# Designing an antibody Fv against an ANR family transcriptional regulator

A largely helical surface that mixes hydrophobic side chains with long, charged ones poses a double problem: a binder must cover the greasy patches while leaving the buried polar groups with partners. The target here, an ANR family transcriptional regulator from Enterobacterales, presented such a site. All structures and changes in binding were predicted by computation, and none was checked by experiment.

Target sequence: MKSFSVFQQVATTAARFERTGDFVTAARLWRKAFVISVNPANENWCQVRAQHCENVLRRLTGNVMNSIGGVA

Starting Fv: VH: QVQLQQSGPELVRPGVSVKISCKGSGYTFTDYFLHWVKQSHAESLEWIGVIYPGKGKTNYNQKFKDKATMTVDISSSTAYLELARLTSEDSAIYYCAREDIVYFSFAYWGQGTLVTVSS VL: DIVMTQTPKFLLVSAGDKVTITCKASQSISMELTWYQQKPGQSPKLLIYYASTRHAGVPDRFTGSGYGTDFTFTISTVQAEDLAVYFCQQELKNVYTFGGGTKVEIK

Folding the sequences together gives this model.
């Protein structure tokens, strides 16, 4: 079985949580994927997706989290 | 097989520094976040911080910001925790632990390093 | 920082008993809650992540549930080898926080 890169595994999982509506976990995984990424296009994509998830949370709670995840 | 091998026990006097190590094997060291955790006694775990070796990024628990310094040597796949100005409150078992890829929990832990600070 | 309040601190039970441990977070952490087991003389072992997902190889008698602030960990039929300290951990905010631990002893 061909292994996926660490970036691909994190990003794919982030996308799955996003599709199922778990935007807290999705945003955290997109931010983790951003830190892991060495490709500027992938970095930008992860940042855009993380921001989208955080914006959705901001609208749902009215009091959106300003920091999500560890080192990201 | 993923393994985190820590350096041996340290018996030190108050006021000195100690540097303990955690060597990762069986995986790509630069791909995974690595954490340090202090255990003062059986029912007391405290998170010290995290380092991402691939970019050298760190995040510390504010409680440990002036006590602990985390570094890595990528060429030897080894992480280090330096504890400064030791007191008896620093006597503990110190663990390194690897964060998994798709969750933020720690599936792999080192065996622990006992640091004993005695006068 | 998020405070994790873990109860009880100590349980003395018989083999076959049900064990229930709770963790309460001082603010919502959604499902970002982990359970560890630490047997005497050993490093912590991951049991459950994302509140309810068993790590590979963890027996079915260990379950977790909860969302938001209230989380429960259960051993349905405790066995002698389950003697350990159990910890919850939140990982949502910038500082990872452990609960105070629950020591489980088997009489």
């Amino acid at each position: 079985m061909k292994s996926f890169s660490v970036f691909q595994q994190v990003a794919t999982t982030a996308a799955r949580f996003e599709r199922t509506g778990d935007f807290v976990t999705a945003a955290r995984l997109w931010r983790k994927a951003f830190v892991i990424s060495v490709n500027p296009a992938n970095e930008n994509w992860c940042q855009v997706r993380a921001q989208h998830c955080e914006n959705v949370l901001r609208r749902l709670t009215g009091n959106v989290m300003n920091s999500i995840g560890g080192v990201a | 097989q993923v393994q985190l091998q820590q350096s041996g026990p340290e018996l030190v006097r108050p006021g000195v520094s100690v540097k303990i190590s955690c060597k990762g094997s069986g995986y790509t060291f630069t791909d995974y976040f690595l954490h340090w955790v202090k255990q003062s006694h059986a029912e007391s775990l405290e998170w010290i911080g995290v380092i991402y070796p691939g970019k050298g990024k760190t995040n510390y628990n504010q409680k440990f910001k002036d006590k602990a310094t985390m570094t890595v040597d990528i060429s030897s796949s080894t992480a280090y925790l330096e504890l400064a100005r030791l007191t008896s409150e620093d006597s503990a078992i110190y663990y390194c632990a690897r964060e998994d890829i798709v969750y933020f929990s720690f599936a792999y832990w080192g065996q622990g390093t006992l640091v004993t600070v005695s006068s | 920082d998020i405070v994790m309040t873990q109860t009880p601190k100590f349980l003395l039970v018989s083999a076959g008993d049900k064990v229930t441990i709770t963790c309460k977070a001082s603010q919502s952490i959604s499902m970002e809650l982990t359970w560890y087991q630490q047997k005497p003389g050993q490093s912590p072992k991951l049991l459950i992540y994302y509140a309810s997902t068993r790590h590979a190889g963890v027996p079915d008698r260990f379950t977790g549930s909860g969302y938001g602030t209230d989380f429960t960990f259960t051993i349905s039929t405790v066995q002698a080898e389950d003697l350990a300290v159990y910890f919850c951990q939140q990982e949502l905010k910038n500082v990872y926080t452990f609960g105070g631990g629950t020591k489980v002893e088997i009489k």

Numbering runs sequentially along each chain, and binder residues are marked VH or VL. Each candidate was built on, and compared with, the best design so far, called the template. Edits came in pairs, so their individual effects could only be inferred.

## VH F to Q at position 33, VL K to L at position 93

In terms of predicted binding, this pair was a large step backward from the template. VH F33, in CDR-H1, had packed against target K32, V35 and I36, while VL K93 had no stable contact. The candidate could not be placed reliably, perhaps because a polar amide was a poor substitute for a ring on that hydrophobic patch.

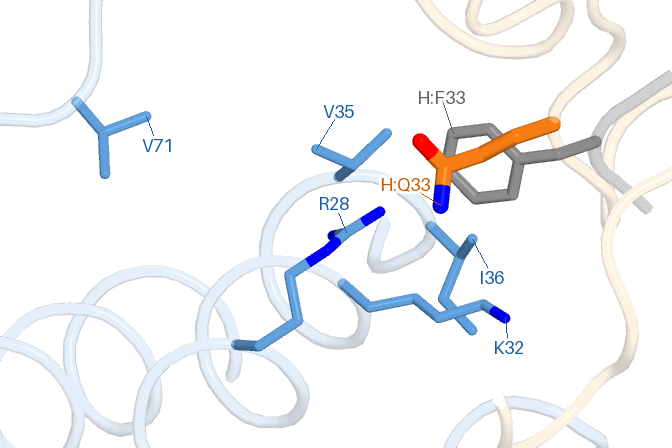
VH F to Q at position 33 near target K32, V35 and I36, with the old side chain gray, the new one orange and target residues blue. Each close-up shows one of several predicted models, with close polar atoms joined by dashes; the discussion ignores those that don't recur across predictions.

## VH Y to W at position 52, VH Y to W at position 103

The model said these edits greatly weakened the interface. VH Y52, in CDR-H2, had rested on target V35 and I36, and VH Y103, in CDR-H3, had only grazed K32. No dependable pose emerged, and either larger ring may have been hard to accommodate.

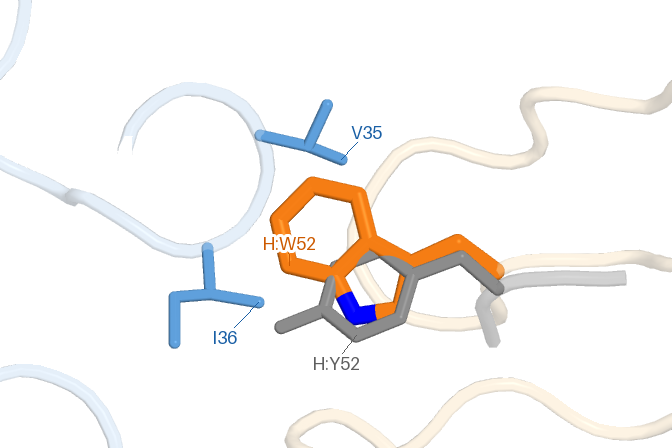
VH Y to W at position 52, with target V35 and I36.

## VL S to M at position 30, VL L to I at position 92

This candidate was likely highly detrimental to binding. VL M30 lay against target V24, as the serine had, but VL I92, in CDR-L3, gave up leucine's packing on R28 and only brushed V24. VL M31 and Y50 also lost their packing on target T25. New contacts elsewhere, including a hydrogen bond from VL Y50 to target D22, apparently did not compensate.

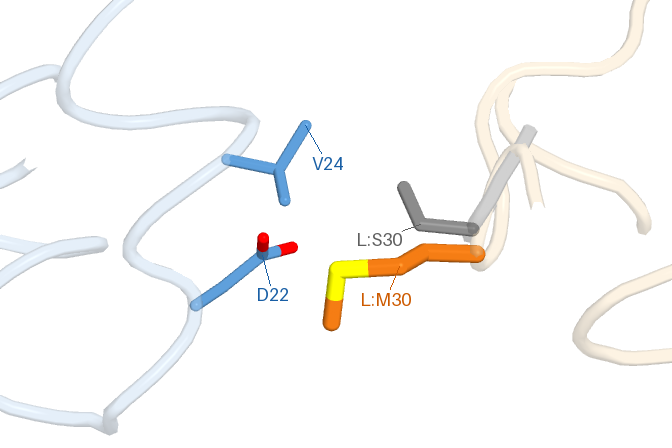
VL S to M at position 30, with target D22 and V24.

## VH Y to I at position 52, VH F to Q at position 104

For predicted binding, this pair was a major setback. It removed both the VH Y52 ring from target V35 and I36 and the VH F104 ring from R28, L29 and K32. No trustworthy pose remained. Arginine and lysine have hydrocarbon stems, which a phenyl ring probably covered better than glutamine could.

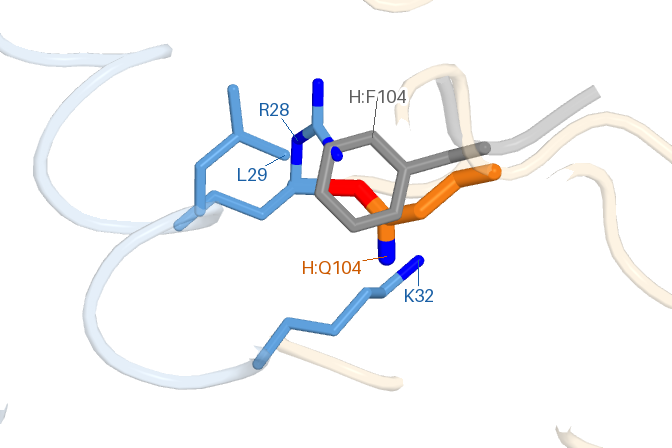
VH F to Q at position 104, with target R28, L29 and K32.

## VH V to I at position 50, VL L to K at position 92

According to the model, these edits weakened the interface. VH position 50 made no lasting contact before or after. VL K92 scarcely reached target R28, where leucine had packed, and the like charges may have repelled each other. VH V102 and Y103 gained backbone hydrogen bonds to target K32, and VH Y103 met F17, while VL M31 left T25.

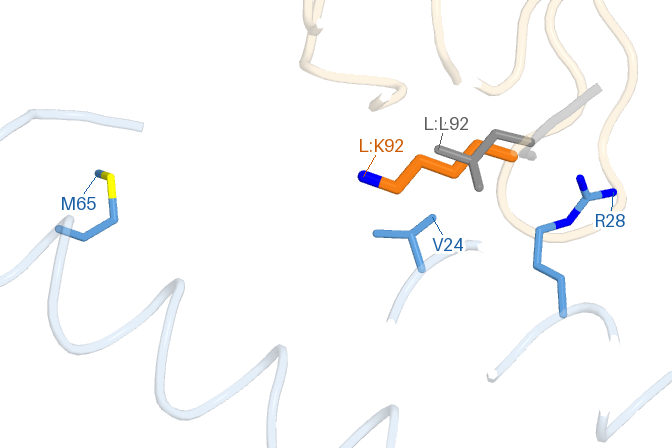
VL L to K at position 92, with target V24, R28 and M65.

## VH E to L at position 99, VL E to Y at position 91

This pair was likely very harmful to binding. VH E99 had formed a salt bridge with target K32, and the backbone of VL E91 had hydrogen-bonded to R28. The candidate had no credible pose. Removing two acids beside two basic residues plausibly spoiled the charge match.

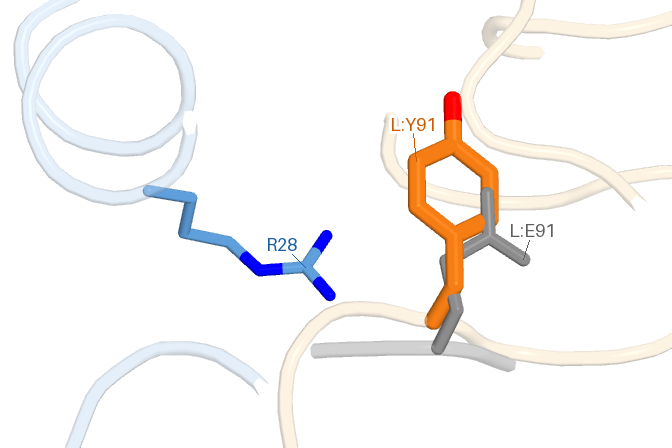
VL E to Y at position 91, laid onto the template's pose, with target R28.

## VH Y to M at position 32, VH F to P at position 33

In modelled binding, this candidate fell far behind the template. VH Y32 had made no regular contact, and the methionine only skimmed target V6 and K32. VH P33 kept just a trace of the former ring's packing, at I36. The pose shifted, and VH Y52 lost target I36, suggesting that the ring had helped seat its neighbors.

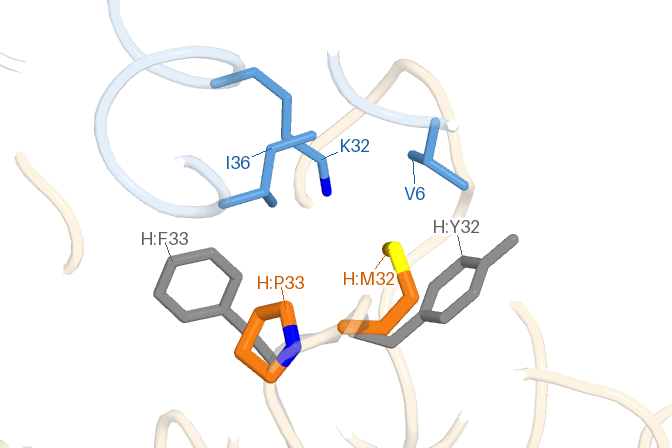
VH Y to M at position 32 and F to P at position 33, with the old binder laid onto the new pose, near target V6, K32 and I36.

## VH Y to I at position 103, VL Y to F at position 96

The model indicated that these edits weakened the interface. VH position 103 still only grazed target K32, and VL position 96 still lacked a stable contact. Elsewhere, VH V102 reached target V10, while VL M31 and Y50 lost T25. Contacts at the edited positions did not explain the result.

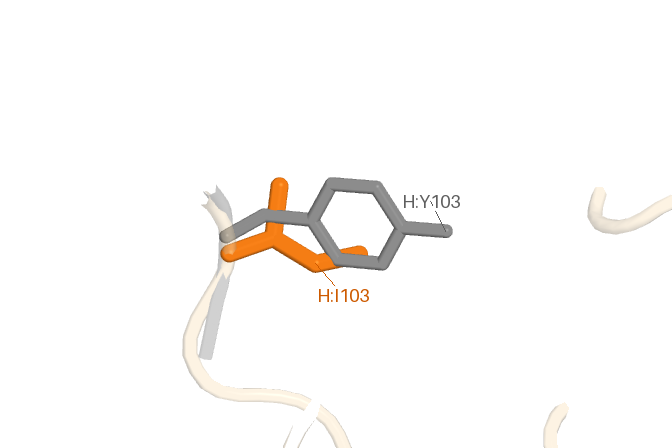
VH Y to I at position 103, with no target residue close enough to draw.

## VH D to M at position 31, VH F to T at position 33

This pair was likely detrimental to binding. The Fv adopted a different pose, in which VH M31 exchanged the aspartate's contact with target V6 for F4 and Q9. VH T33 sat on V6, away from the patch that phenylalanine had covered. The new contacts thus belonged to another, less favored arrangement.

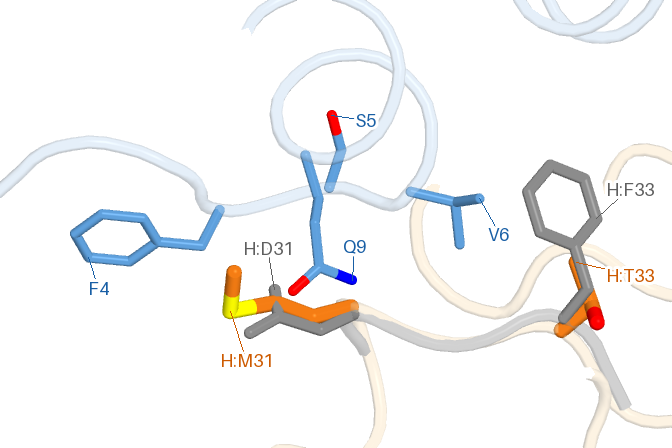
VH D to M at position 31 and F to T at position 33, with the old binder laid onto the new pose, near target F4, V6 and Q9.

## VH F to V at position 33, VH I to F at position 101

In terms of predicted binding, this was a step backward. VH V33 hardly reached target V35, and VH Y52 lost I36. VH F101 retained isoleucine's packing on V6 and Q9 but not its backbone hydrogen bond to K32. Valine's showing suggested that VH position 33 needed size as well as hydrophobicity.

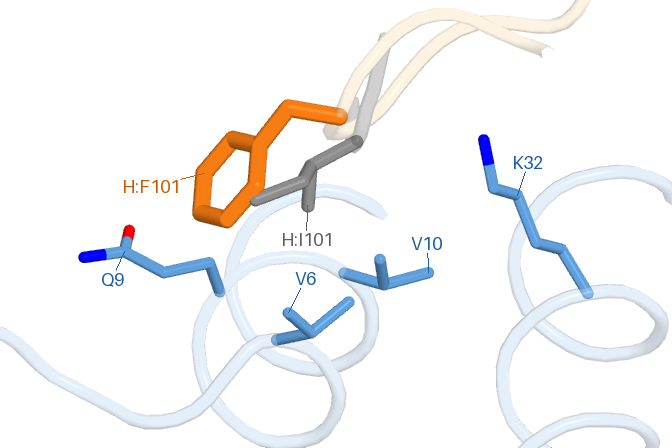
VH I to F at position 101, with target V6, Q9, V10 and K32.

## VL E to H at position 32, VL L to M at position 92

The model said these edits strengthened the interface, and the candidate became the template. VL H32, in CDR-L1, surrendered glutamate's salt bridge to target R28 but packed on and hydrogen-bonded to both T25 and R28. An imidazole offers a flat face and polar atoms together, which may have suited this spot. VL M92 packed on target V24 instead of R28 and made a backbone hydrogen bond with G69.

VH V102 and Y103 gained backbone hydrogen bonds to target K32, and VH Y103 met F17. Those gains had also accompanied lysine at VL position 92, so they could not alone explain the improvement.

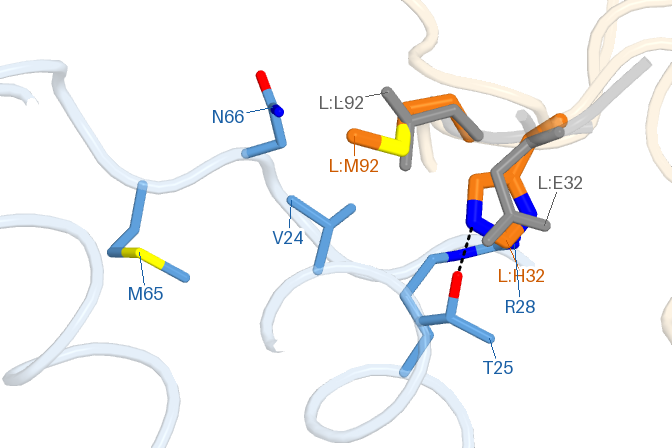
VL E to H at position 32 and L to M at position 92, with target V24, T25, R28, M65 and N66.

## VH Y to F at position 103, VL Y to F at position 50

This pair was likely neutral for binding and was not kept. VH F103 preserved the contacts with target F17 and K32 and added T13. VL F50, in CDR-L2, still packed on F17 and T25 but lost the hydrogen bonds to D22 and T25 that tyrosine made in this template. Either the hydroxyls mattered little or the changes offset each other.

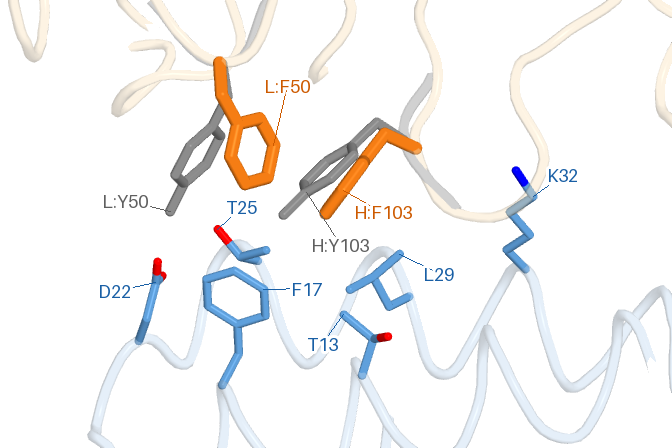
VH Y to F at position 103 and VL Y to F at position 50, with target T13, F17, D22, T25, L29 and K32.

## VH I to W at position 101, VL H to Q at position 32

For predicted binding, this candidate was a loss relative to the template. VH W101 kept isoleucine's contacts with target V6, Q9 and K32 and added none. VL Q32 preserved the hydrogen bonds to T25 and R28 but packed on V24 instead of those residues. Histidine's ring may therefore have contributed more than polarity, although the tryptophan could also have been responsible.

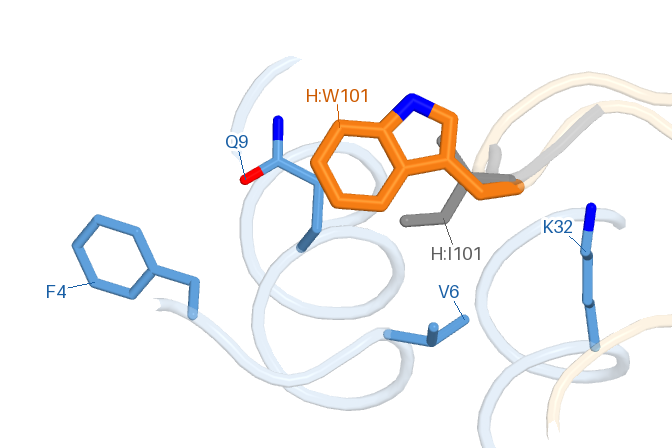
VH I to W at position 101, with target F4, V6, Q9 and K32.

## VH K to L at position 57, VH Y to D at position 103

According to the model, these edits strengthened the interface, and both entered the template. VH L57, in CDR-H2, traded lysine's contact with target V71 for a faint one with V35. VH D103 lost the packing on F17 but kept the backbone hydrogen bond to K32. VL M31 regained target F17 and T25, while VL Y50 and VH V102 lost their hydrogen bonds. The contacts gave no clear explanation, though a more negative binder may have suited target R28 and K32.

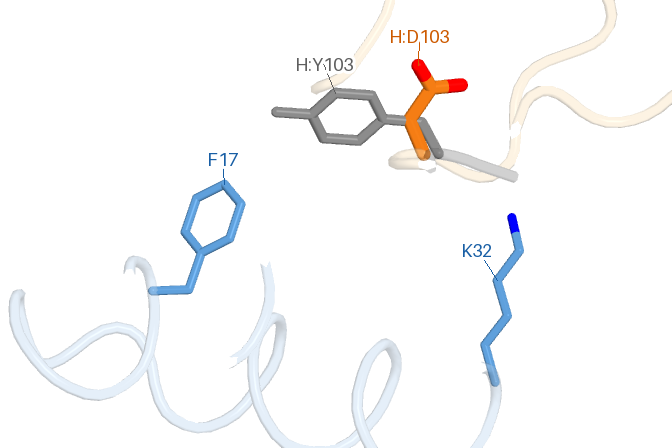
VH Y to D at position 103, with target F17 and K32.

## VH K to W at position 55, VL Y to Q at position 50

This pair was likely severely detrimental to binding. VH K55 had packed on target V35, hydrogen-bonded to the backbone of V35 and S37, and formed a salt bridge with E43. Tryptophan could not reproduce that charged network, and glutamine removed the VL Y50 ring from F17 and T25. The model found no convincing pose.

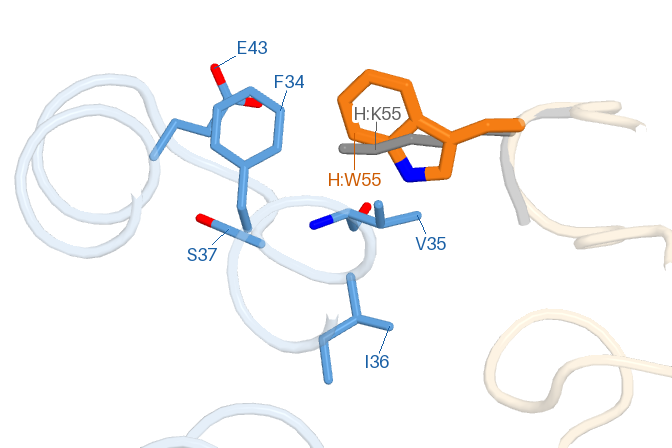
VH K to W at position 55, laid onto the template's pose, with target F34, V35, I36, S37 and E43.

## VH E to W at position 99, VL M to Y at position 92

In terms of predicted binding, this was a large step backward, with no reliable pose. The edits removed the acid paired with target K32 and put a rigid ring where flexible methionine had met V24. Both replacements of VH E99 had now accompanied loss of the pose, which pointed to the salt bridge without isolating it.

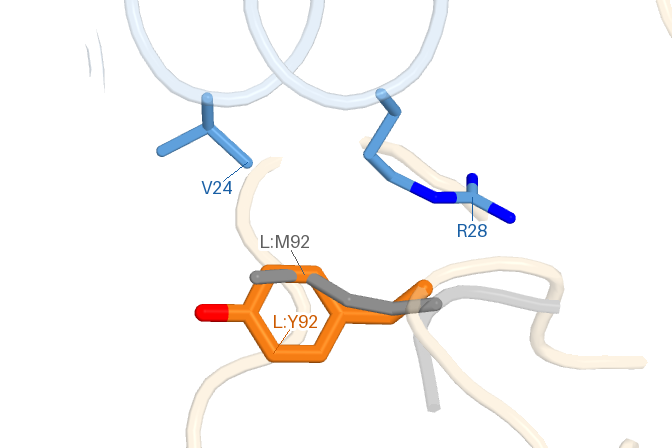
VL M to Y at position 92, laid onto the template's pose, with target V24 and R28.

## The resulting design

The best design carried four edits: E to H at position 32 and L to M at position 92 in VL, and K to L at position 57 and Y to D at position 103 in VH. It was predicted to bind far better than the starting Fv, with a confidently modelled interface.

Final Fv: VH: QVQLQQSGPELVRPGVSVKISCKGSGYTFTDYFLHWVKQSHAESLEWIGVIYPGKGLTNYNQKFKDKATMTVDISSSTAYLELARLTSEDSAIYYCAREDIVDFSFAYWGQGTLVTVSS VL: DIVMTQTPKFLLVSAGDKVTITCKASQSISMHLTWYQQKPGQSPKLLIYYASTRHAGVPDRFTGSGYGTDFTFTISTVQAEDLAVYFCQQEMKNVYTFGGGTKVEIK

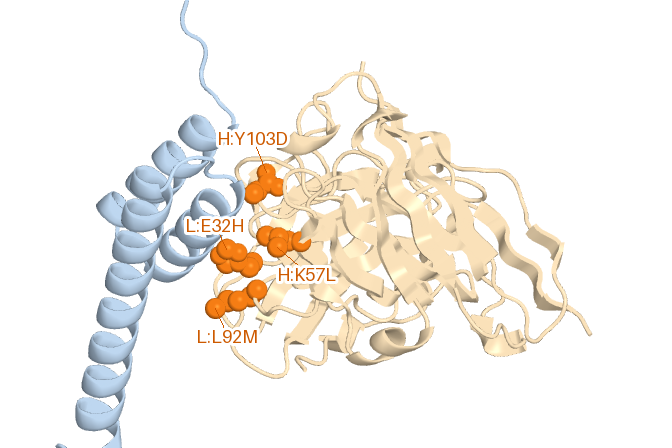
The final complex, with the target pale blue, the binder pale orange and side chains that differ from the start as orange spheres.

## What this target wants from a binder

The predictions favored aromatic cover on the hydrophobic patches: VH F33 and Y52 over target V35 and I36, VH F104 over R28, L29 and K32, and a ring at VL position 50 against F17 and T25. Aliphatic VH I101 and V102 covered target Q9 and T13.

They also favored well-placed polar partners. Target K32 was met by acidic VH E99 and the CDR-H3 backbone, while basic VH K55 paired with target E43 and the nearby backbone. Around target V24, T25 and R28, the preferred combination was histidine at VL position 32 with flexible, uncharged methionine at VL position 92. VH position 103 did not need a ring, since aspartate served there alongside VH L57.

With the caution that no edit was tested alone, the predictions argued against shrinking VH F33, removing the charges at VH positions 55 and 99, placing lysine beside target R28, and introducing bulky tryptophan at the positions tried.